Substitutions in a minibinder against the DNA-binding protein Ner

The target is the DNA-binding protein Ner: MEQYFIRRDYPAVLSAQITFKDKRMMSINEVVKQDWHPAHVVAAVHVKGFTLRSLSVEAGLNQDSLKNALYRKCPKYERIIADAIGVAPEEIWPSRYARKAA

The starting design is a 75-residue minibinder: SFAPSIRIRLRRLSVLSRRAERKLRKDPNNEKLQEARAYISGLRDVLIDMGSRPDPDTLEIIRQRINQFFAFLFP

Predicted starting complex, target first:
């Protein structure tokens, strides 16, 4: 994964978790962490040589199944996507994995 | 059919994709160019999936990325 970066002001795709983790998608009262924006998740999957459709089919799912994880909590699909990207799912969707442990 | 805001971004991504391919023909093992090509392809897929229902926040993020890719590929 990487650190790709456009030389001028292009941020690295793999460090785009900072750039795509934008709280504008969640109210400030609901912010536990910054989830990756769906566009960055899809782009990161493509950087790793997959598509959400190819990962879905390879997992024996309908080709449109994994994109549901972009919009709603789907732990099985989230693990498939995160494994393809090479990070833990809680790094991509911290708000979905925030615990009320304390 | 696509909304105009989506069509414009698809056109700009097509320009970026062709530029990345030209640079990769000269430097095929360049990992940053390979990754830019793949990222551009992922952004294209997001736009196509929106179809006729544009999401303004997603479109703005994609616009910013497109501008960054132009700076990278056309320095």
């Amino acid at each position: 994964m990487e650190q790709y970066f456009i030389r001028r002001d292009y941020p690295a795709v793999l460090s785009a978790q900072i750039t795509f983790k934008d709280k504008r998608m969640m109210s400030i009262n609901e912010v536990v962490k910054q989830d990756w924006h769906p566009a960055h998740v899809v782009a990161a999957v493509h950087v790793k040589g997959f598509t959400l459709r190819s990962l879905s089919v390879e997992a024996g799912l309908n080709q449109d199944s994994l994109k549901n994880a972009l919009y709603r909590k789907c732990p099985k699909y989230e693990r498939i996507i995160a494994d393809a990207i090479g990070v833990a799912p809680e790094e991509i969707w911290p708000s979905r994995y925030a615990r009320k442990a304390a | 059919s696509f909304a105009p805001s989506i069509r414009i971004r698809l056109r700009r991504l097509s320009v970026l994709s062709r530029r990345a391919e030209r640079k990769l023909r000269k430097d095929p093992n360049n990992e940053k160019l390979q990754e830019a090509r793949a990222y551009i392809s992922g952004l294209r897929d997001v736009l196509i999936d929106m179809g006729s229902r544009p999401d303004p926040d997603t479109l703005e993020i994609i616009r910013q990325r497109i501008n960054q890719f132009f700076a990278f590929l056309f320095p």

All structures and outcomes described here come from computational predictions, and none has been measured.

Trial 1 makes the substitution Y39F in the binder's second helix, where the tyrosine hydrogen-bonds to target H40 and lies against target A43 and V47. The change is predicted to be tolerated, with about the same affinity, and the starting design remains the running best. The pose shifts, and F39 contacts target L14 and A43. Packing by the retained aromatic ring may offset the lost hydrogen bond.

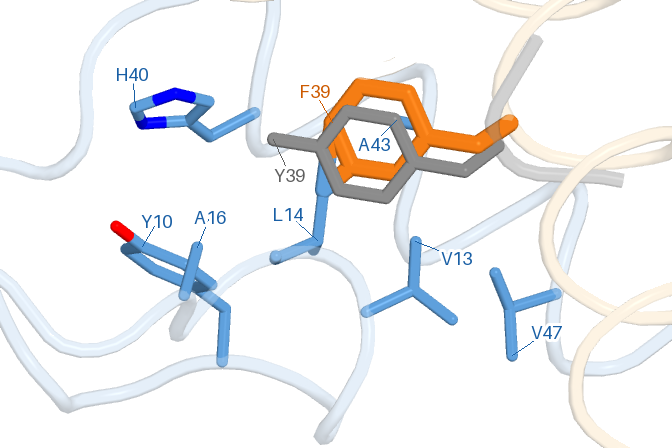
Y39F is shown with target L14, H40, A43 and V47, with the old side chain in gray, the new one in orange and target residues in blue. These views use one predicted model apiece and draw its polar contacts as dashes; the discussion ignores those that don't recur across predictions.

Trial 2 introduces A38S/V46T in helix 2. The alanine rests against target H46 and V47, and the valine against target A39 and V42. Predicted affinity increases greatly, and this variant becomes the running best. S38 keeps the same partners, while T46 retains only target A39. Both substitutions add a hydroxyl with little change in size, but neither forms a new hydrogen bond to the target, so the contacts do not explain the gain.

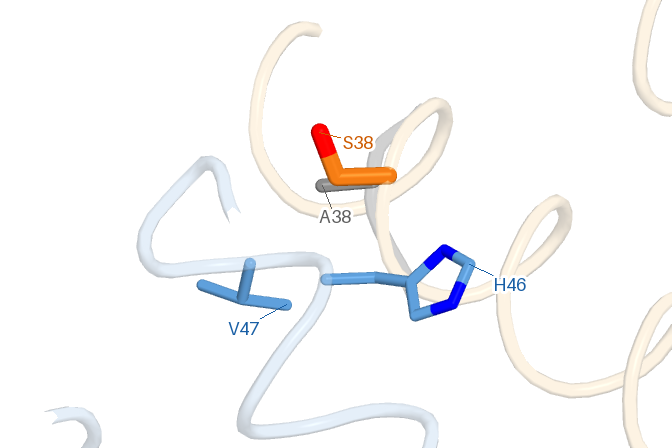
A38S is shown beside target H46 and V47.

Trial 3 tests K32Y/E35W, earlier in the same helix. K32 lies against target Y10, while E35 hydrogen-bonds to that tyrosine and contacts target L14 and V47. The variant is predicted to bind worse and is set aside. In a shifted pose, Y32 hydrogen-bonds to the backbone of target Y10 and touches target P11, and W35 meets target L14, I18 and V47. Binder Y39 loses target L14, suggesting that accommodating the larger rings disturbs packing elsewhere.

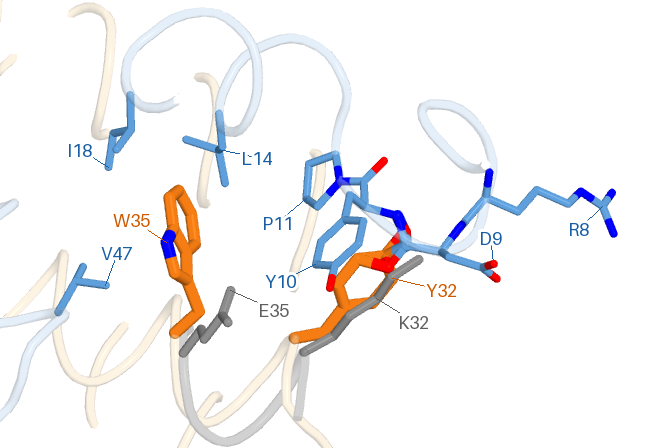
K32Y/E35W is shown with target Y10, P11, L14, I18 and V47.

Trial 4 combines K32V/F69S/P75W. K32 and the helix 3 residue F69 both contact target Y10, whereas the terminal P75 has no consistent partner. The combination is predicted to weaken binding sharply and is dropped. No reliable model of the complex emerges. Lost packing around target Y10 could contribute, but the effects of the three substitutions cannot be separated here.

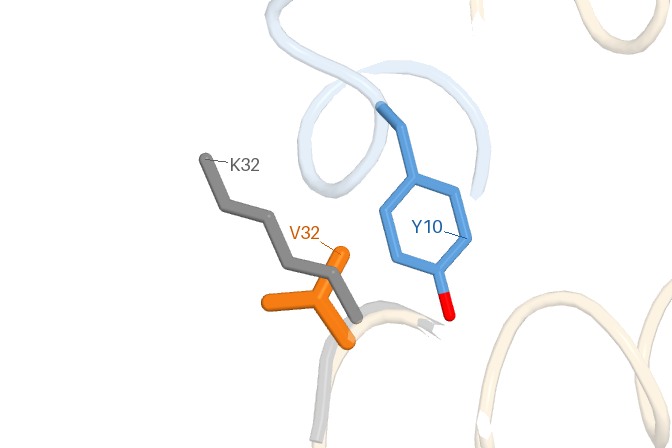
K32V is overlaid on the earlier pose beside target Y10.

Trial 5 applies P75W alone, replacing the loop proline that makes no lasting contact with the target. Predicted affinity decreases steeply, and the proline stays. The binding mode is uncertain, leaving no contacts to explain why a large aromatic group is disfavored here. Because P75W suffices for a large loss, trial 4 says little about K32V or F69S.

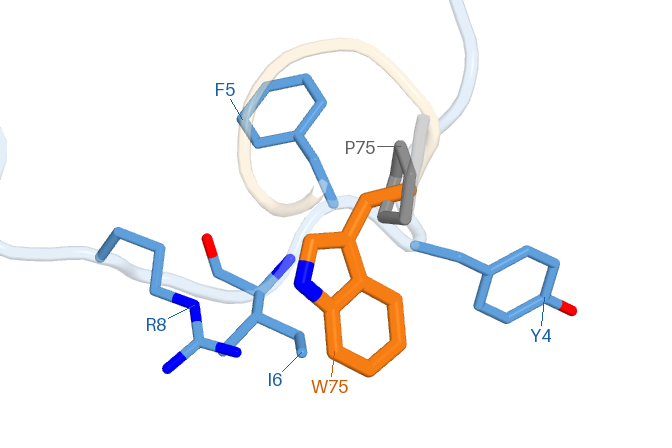
P75W is overlaid on the earlier pose with target Y4, F5, I6 and R8.

Trial 6 places D57L/T58L in helix 3. D57 has no regular target partner, while T58 lies against target H37 and hydrogen-bonds to it. The pair is predicted to be highly damaging, leaving the running best unchanged. The binder cannot be placed with confidence. A leucine side chain cannot hydrogen-bond to the histidine, which is one plausible cause, although removal of the aspartate may also matter.

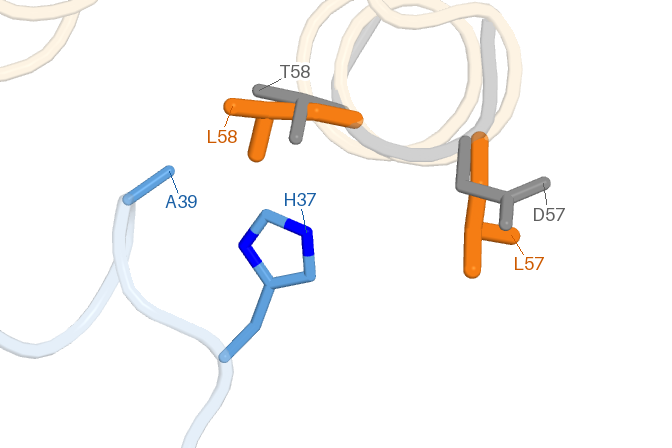
D57L/T58L is superimposed on the earlier pose near target H37 and A39.

Trial 7 makes I62M, at a helix 3 position that only grazes target A39. This variant is predicted to bind far worse and is not kept. Its pose is unresolved, and so light an original contact does not account for the loss. The branched isoleucine may support the binder's own helix packing better than a flexible methionine does.

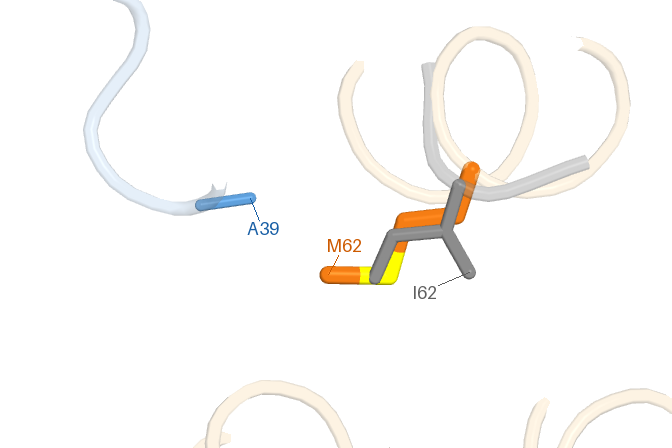
I62M is overlaid on the earlier pose next to target A39.

Trial 8 introduces I61Q/R65I in helix 3, where I61 contacts target H37 and R65 contacts target V13. A large decrease in predicted affinity follows, and neither substitution is retained. The new contacts cannot be assigned reliably. A polar glutamine may be a poor replacement for nonpolar packing against the histidine, but its effect is not isolated from that of R65I.

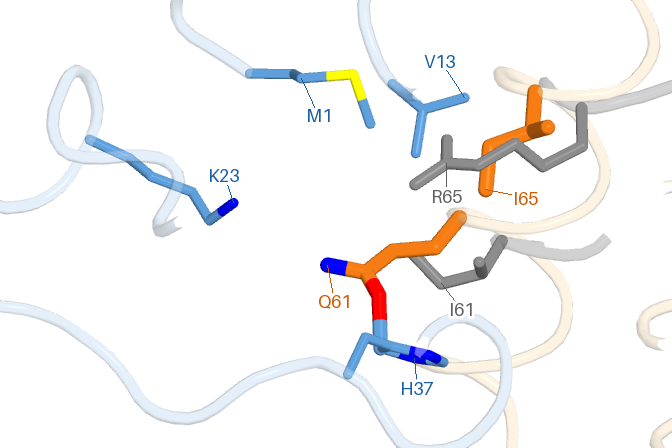
I61Q/R65I is shown with target M1, V13, K23 and H37.

Trial 9 changes two aspartates in helix 2 with D45Q/D49Y. D45 touches and hydrogen-bonds to target H46, and D49 forms a salt bridge with target K67. The substitutions are predicted to weaken binding greatly, so both aspartates remain. No dependable pose is obtained. Removing two negative charges probably reduces the electrostatic match to this part of the target, and tyrosine cannot preserve the salt bridge.

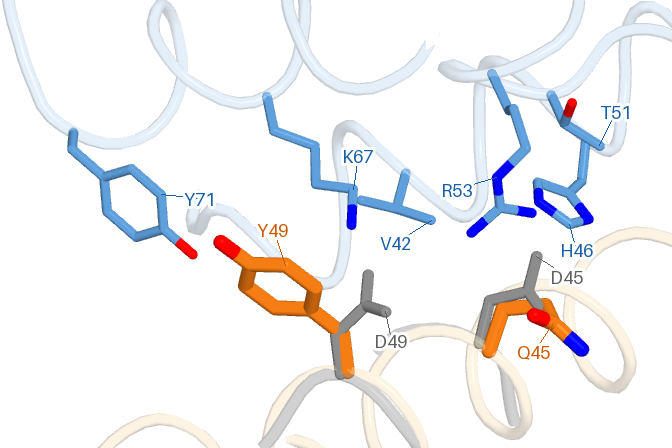
D45Q/D49Y is overlaid on the earlier pose with target V42, H46, R53 and K67.

Trial 10 spans all three helices with R19M/S41R/F72Y. S41 hydrogen-bonds to target H46, while R19 and F72 have no persistent target contacts in the running best. The variant is predicted to bind much worse and is discarded. Its placement on the target is unclear. A long, positive arginine could crowd the histidine that the serine engages, though either of the other substitutions could contribute.

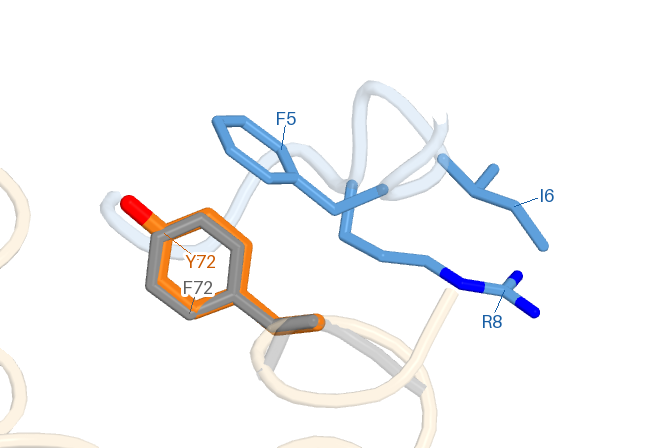
F72Y is superimposed on the earlier pose near target F5, I6 and R8.

Trial 11 tests K32E/G42Q/D45K along helix 2. K32 contacts target Y10, and both D45 and the backbone of G42 hydrogen-bond to target H46. The set is predicted to be severely damaging, and the trial 2 design remains the running best. The complex is too uncertain to inspect. A side chain at binder position 42 might obstruct the close approach to the histidine, and a lysine at 45 might be repelled by nearby basic target residues.

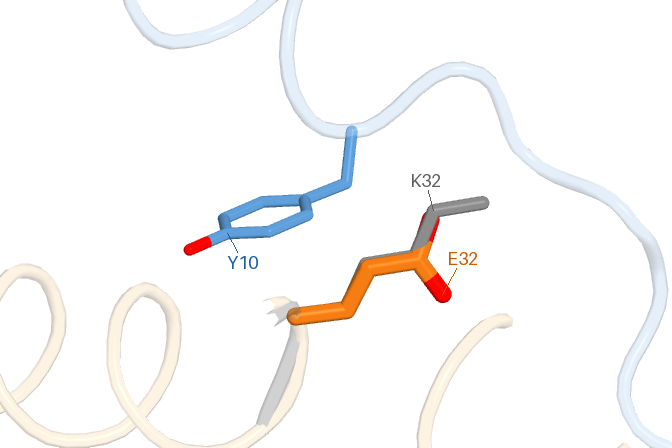
K32E is overlaid on the earlier pose beside target Y10.

Trial 12 combines E35A/R65I/Q68A. E35 hydrogen-bonds to target Y10 and touches target L14 and V47, R65 lies against target V13, and Q68 in helix 3 has no stable partner. Together they are predicted to strengthen binding, and all three are carried forward. The pose shifts so that A35 meets target F5, I65 contacts target L14 and I18, and A68 brushes target L14. Binder Y39 exchanges target L14 for Y10. Shorter, nonpolar side chains may settle more easily against this hydrophobic surface, although no single substitution can be credited.

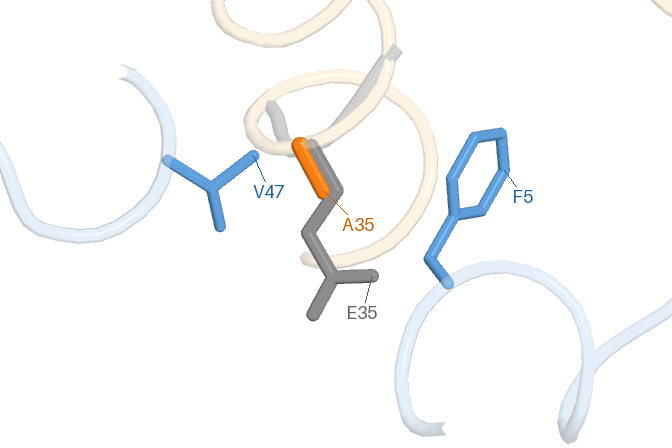
E35A is shown with target F5 and V47, with the previous binder overlaid on the new pose.

Trial 13 makes S38G, removing a helix 2 side chain that now rests on target V47. Predicted affinity increases substantially, giving a new running best. G38 makes only glancing contact with target A43, H46 and V47, and binder I65 gains a contact with target Y10. Glycine usually costs some helix stability, but here the absence of a side chain may let the binder and target helices fit together more comfortably.

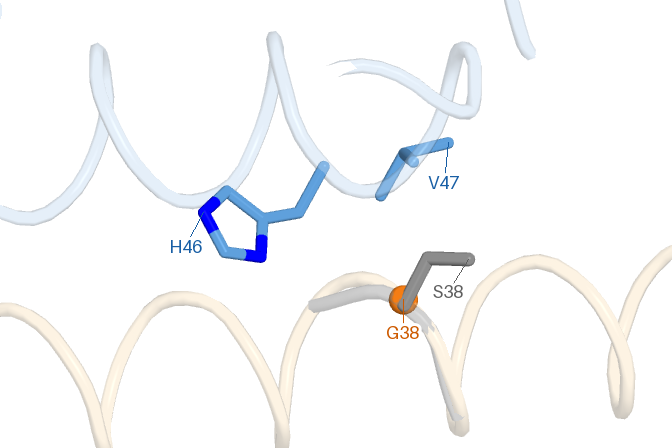
S38G is shown with target H46 and V47, with the previous binder superimposed on the new pose.

Trial 14 introduces G38S/Y39H. G38 skims target A43, H46 and V47, while Y39 hydrogen-bonds to target H40 and lies against H40, A43 and V47. The variant is predicted to bind far worse and is not adopted. It has no well-defined pose. Restoring the serine undoes the preceding favorable change, so the share of the loss due to the smaller, more polar histidine ring is unknown.

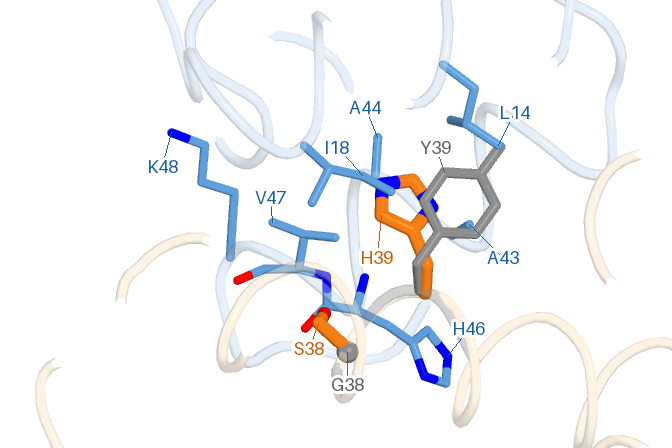
G38S/Y39H is overlaid on the earlier pose with target L14, A43, H46 and V47.

Trial 15 applies Y39I alone, at the same tyrosine contacting target H40, A43 and V47. The substitution is predicted to weaken binding severely, and the tyrosine is kept. No trustworthy contacts are available for I39. Phenylalanine is tolerated in trial 1, albeit in a different background, which suggests that this site depends more on a broad aromatic ring than on the hydroxyl or on hydrophobicity alone.

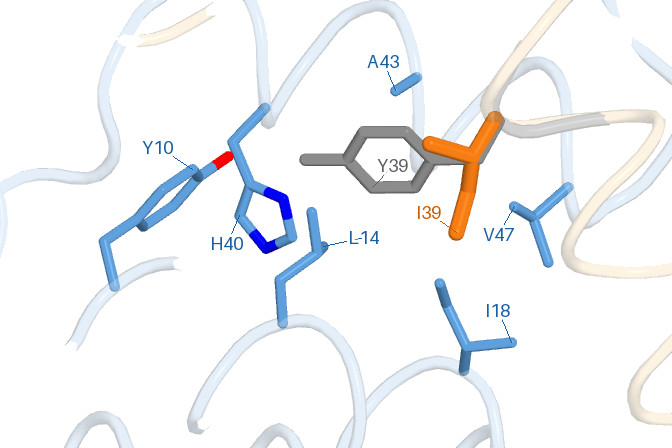
Y39I is superimposed on the earlier pose among target Y10, H40, A43 and V47.

Trial 16 tests K32E/D45E. K32 now lacks a consistent target contact, and D45 still touches and hydrogen-bonds to target H46. Predicted affinity is essentially unchanged, and the running best stands. In a shifted pose, E32 grazes target P11, and E45 contacts target V42 and H46 and forms a salt bridge with target R53. That bridge may be offset by the loss of the hydrogen bond to target H46 and of the contact between binder I65 and target Y10.

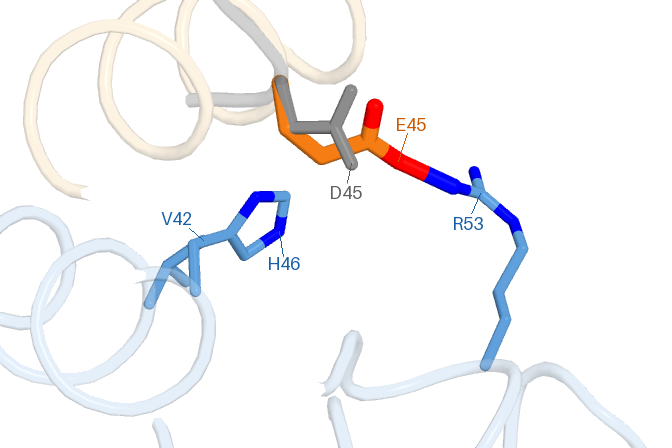
D45E is shown with target V42, H46 and R53.

Trial 17 pairs Y39H/D49W. Y39 sits against target H40, A43 and V47, hydrogen-bonding to the histidine, and D49 makes its salt bridge with target K67. The pair is predicted to be very damaging and is dropped. The bound arrangement cannot be established. Tryptophan removes the charge and adds bulk, while histidine offers less nonpolar surface than tyrosine, so either could be responsible.

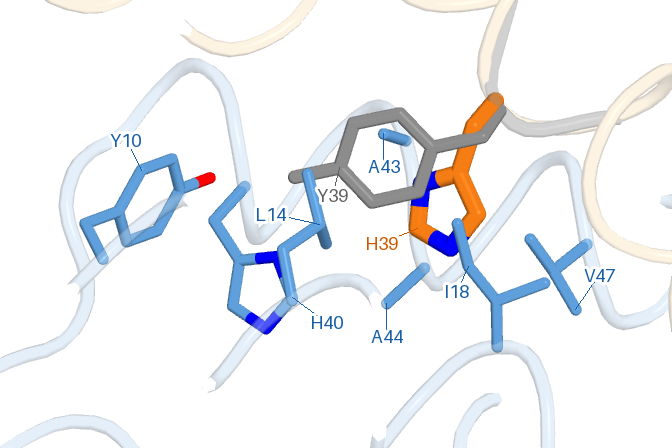
Y39H is overlaid on the earlier pose with target Y10, H40, A43 and V47.

Trial 18 makes I61F/I65R in helix 3, where I61 contacts target H37 and I65 contacts target Y10 and L14. The variant is predicted to bind better and becomes the running best. F61 reaches target Y10, H37, A39 and H40, while the restored R65 keeps the contact with target Y10. Binder K32 gains target F5, and the hydrogen bond to target H37 passes from binder T58 to D57. Broader packing by the phenyl ring is a plausible reason, although the two substitutions are not tested separately.

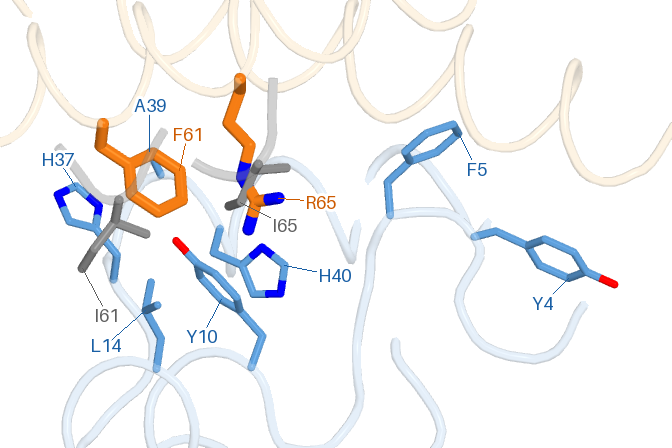
I61F/I65R is shown with target Y10, L14, H37, A39 and H40.

The best design overall is that of trial 18. It differs from the start by E35A/A38G/V46T/I61F/Q68A and is predicted to bind far better, with a confidently modelled interface.

Its sequence is: SFAPSIRIRLRRLSVLSRRAERKLRKDPNNEKLQAARGYISGLRDTLIDMGSRPDPDTLEFIRQRINAFFAFLFP

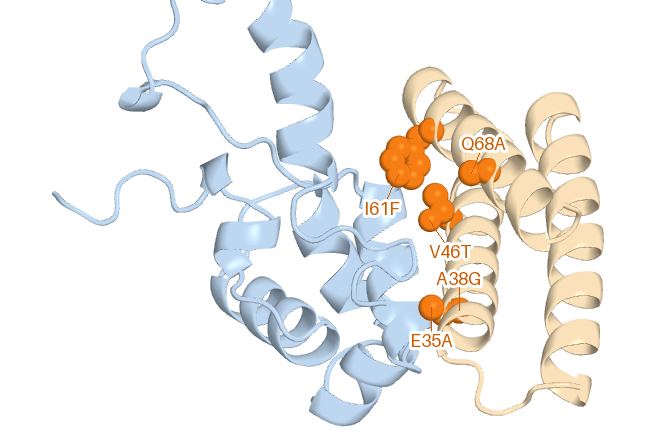
The final complex is shown with the target in pale blue, the binder in pale orange and the side chains that differ from the start as orange spheres.

The predictions favor a binder whose second helix lies close against the target helix running from A39 to V47. At its center, binder position 39 is best served by a six-membered aromatic ring against target A43 and its neighbors, with tyrosine adding a hydrogen bond to target H40. The surrounding binder residues are small: glycine is preferred to serine at 38, S41 and the G42 backbone hydrogen-bond to target H46, and T46 rests on target A39. Acidic side chains at binder positions 45 and 49 complement target R53 and K67, and glutamate appears acceptable at 45.

On either side of this center, the favored design engages the target's rings. Binder E31, K32, A35, A36 and F69 together cover target Y4 and F5. In helix 3, the aromatic F61 fits among target Y10, H37, A39 and H40, R65 lies against target Y10, and the polar D57 and T58 meet target H37.

The predictions argue most directly against Y39I, I62M and P75W, the latter two showing that residues with little target contact are not necessarily free to vary. Combined substitutions give less specific warnings against large rings at binder positions 32 and 35, histidine at 39, long side chains at 41 and 42, loss of negative charge at 45 and 49, leucines at 57 and 58, and glutamine at 61.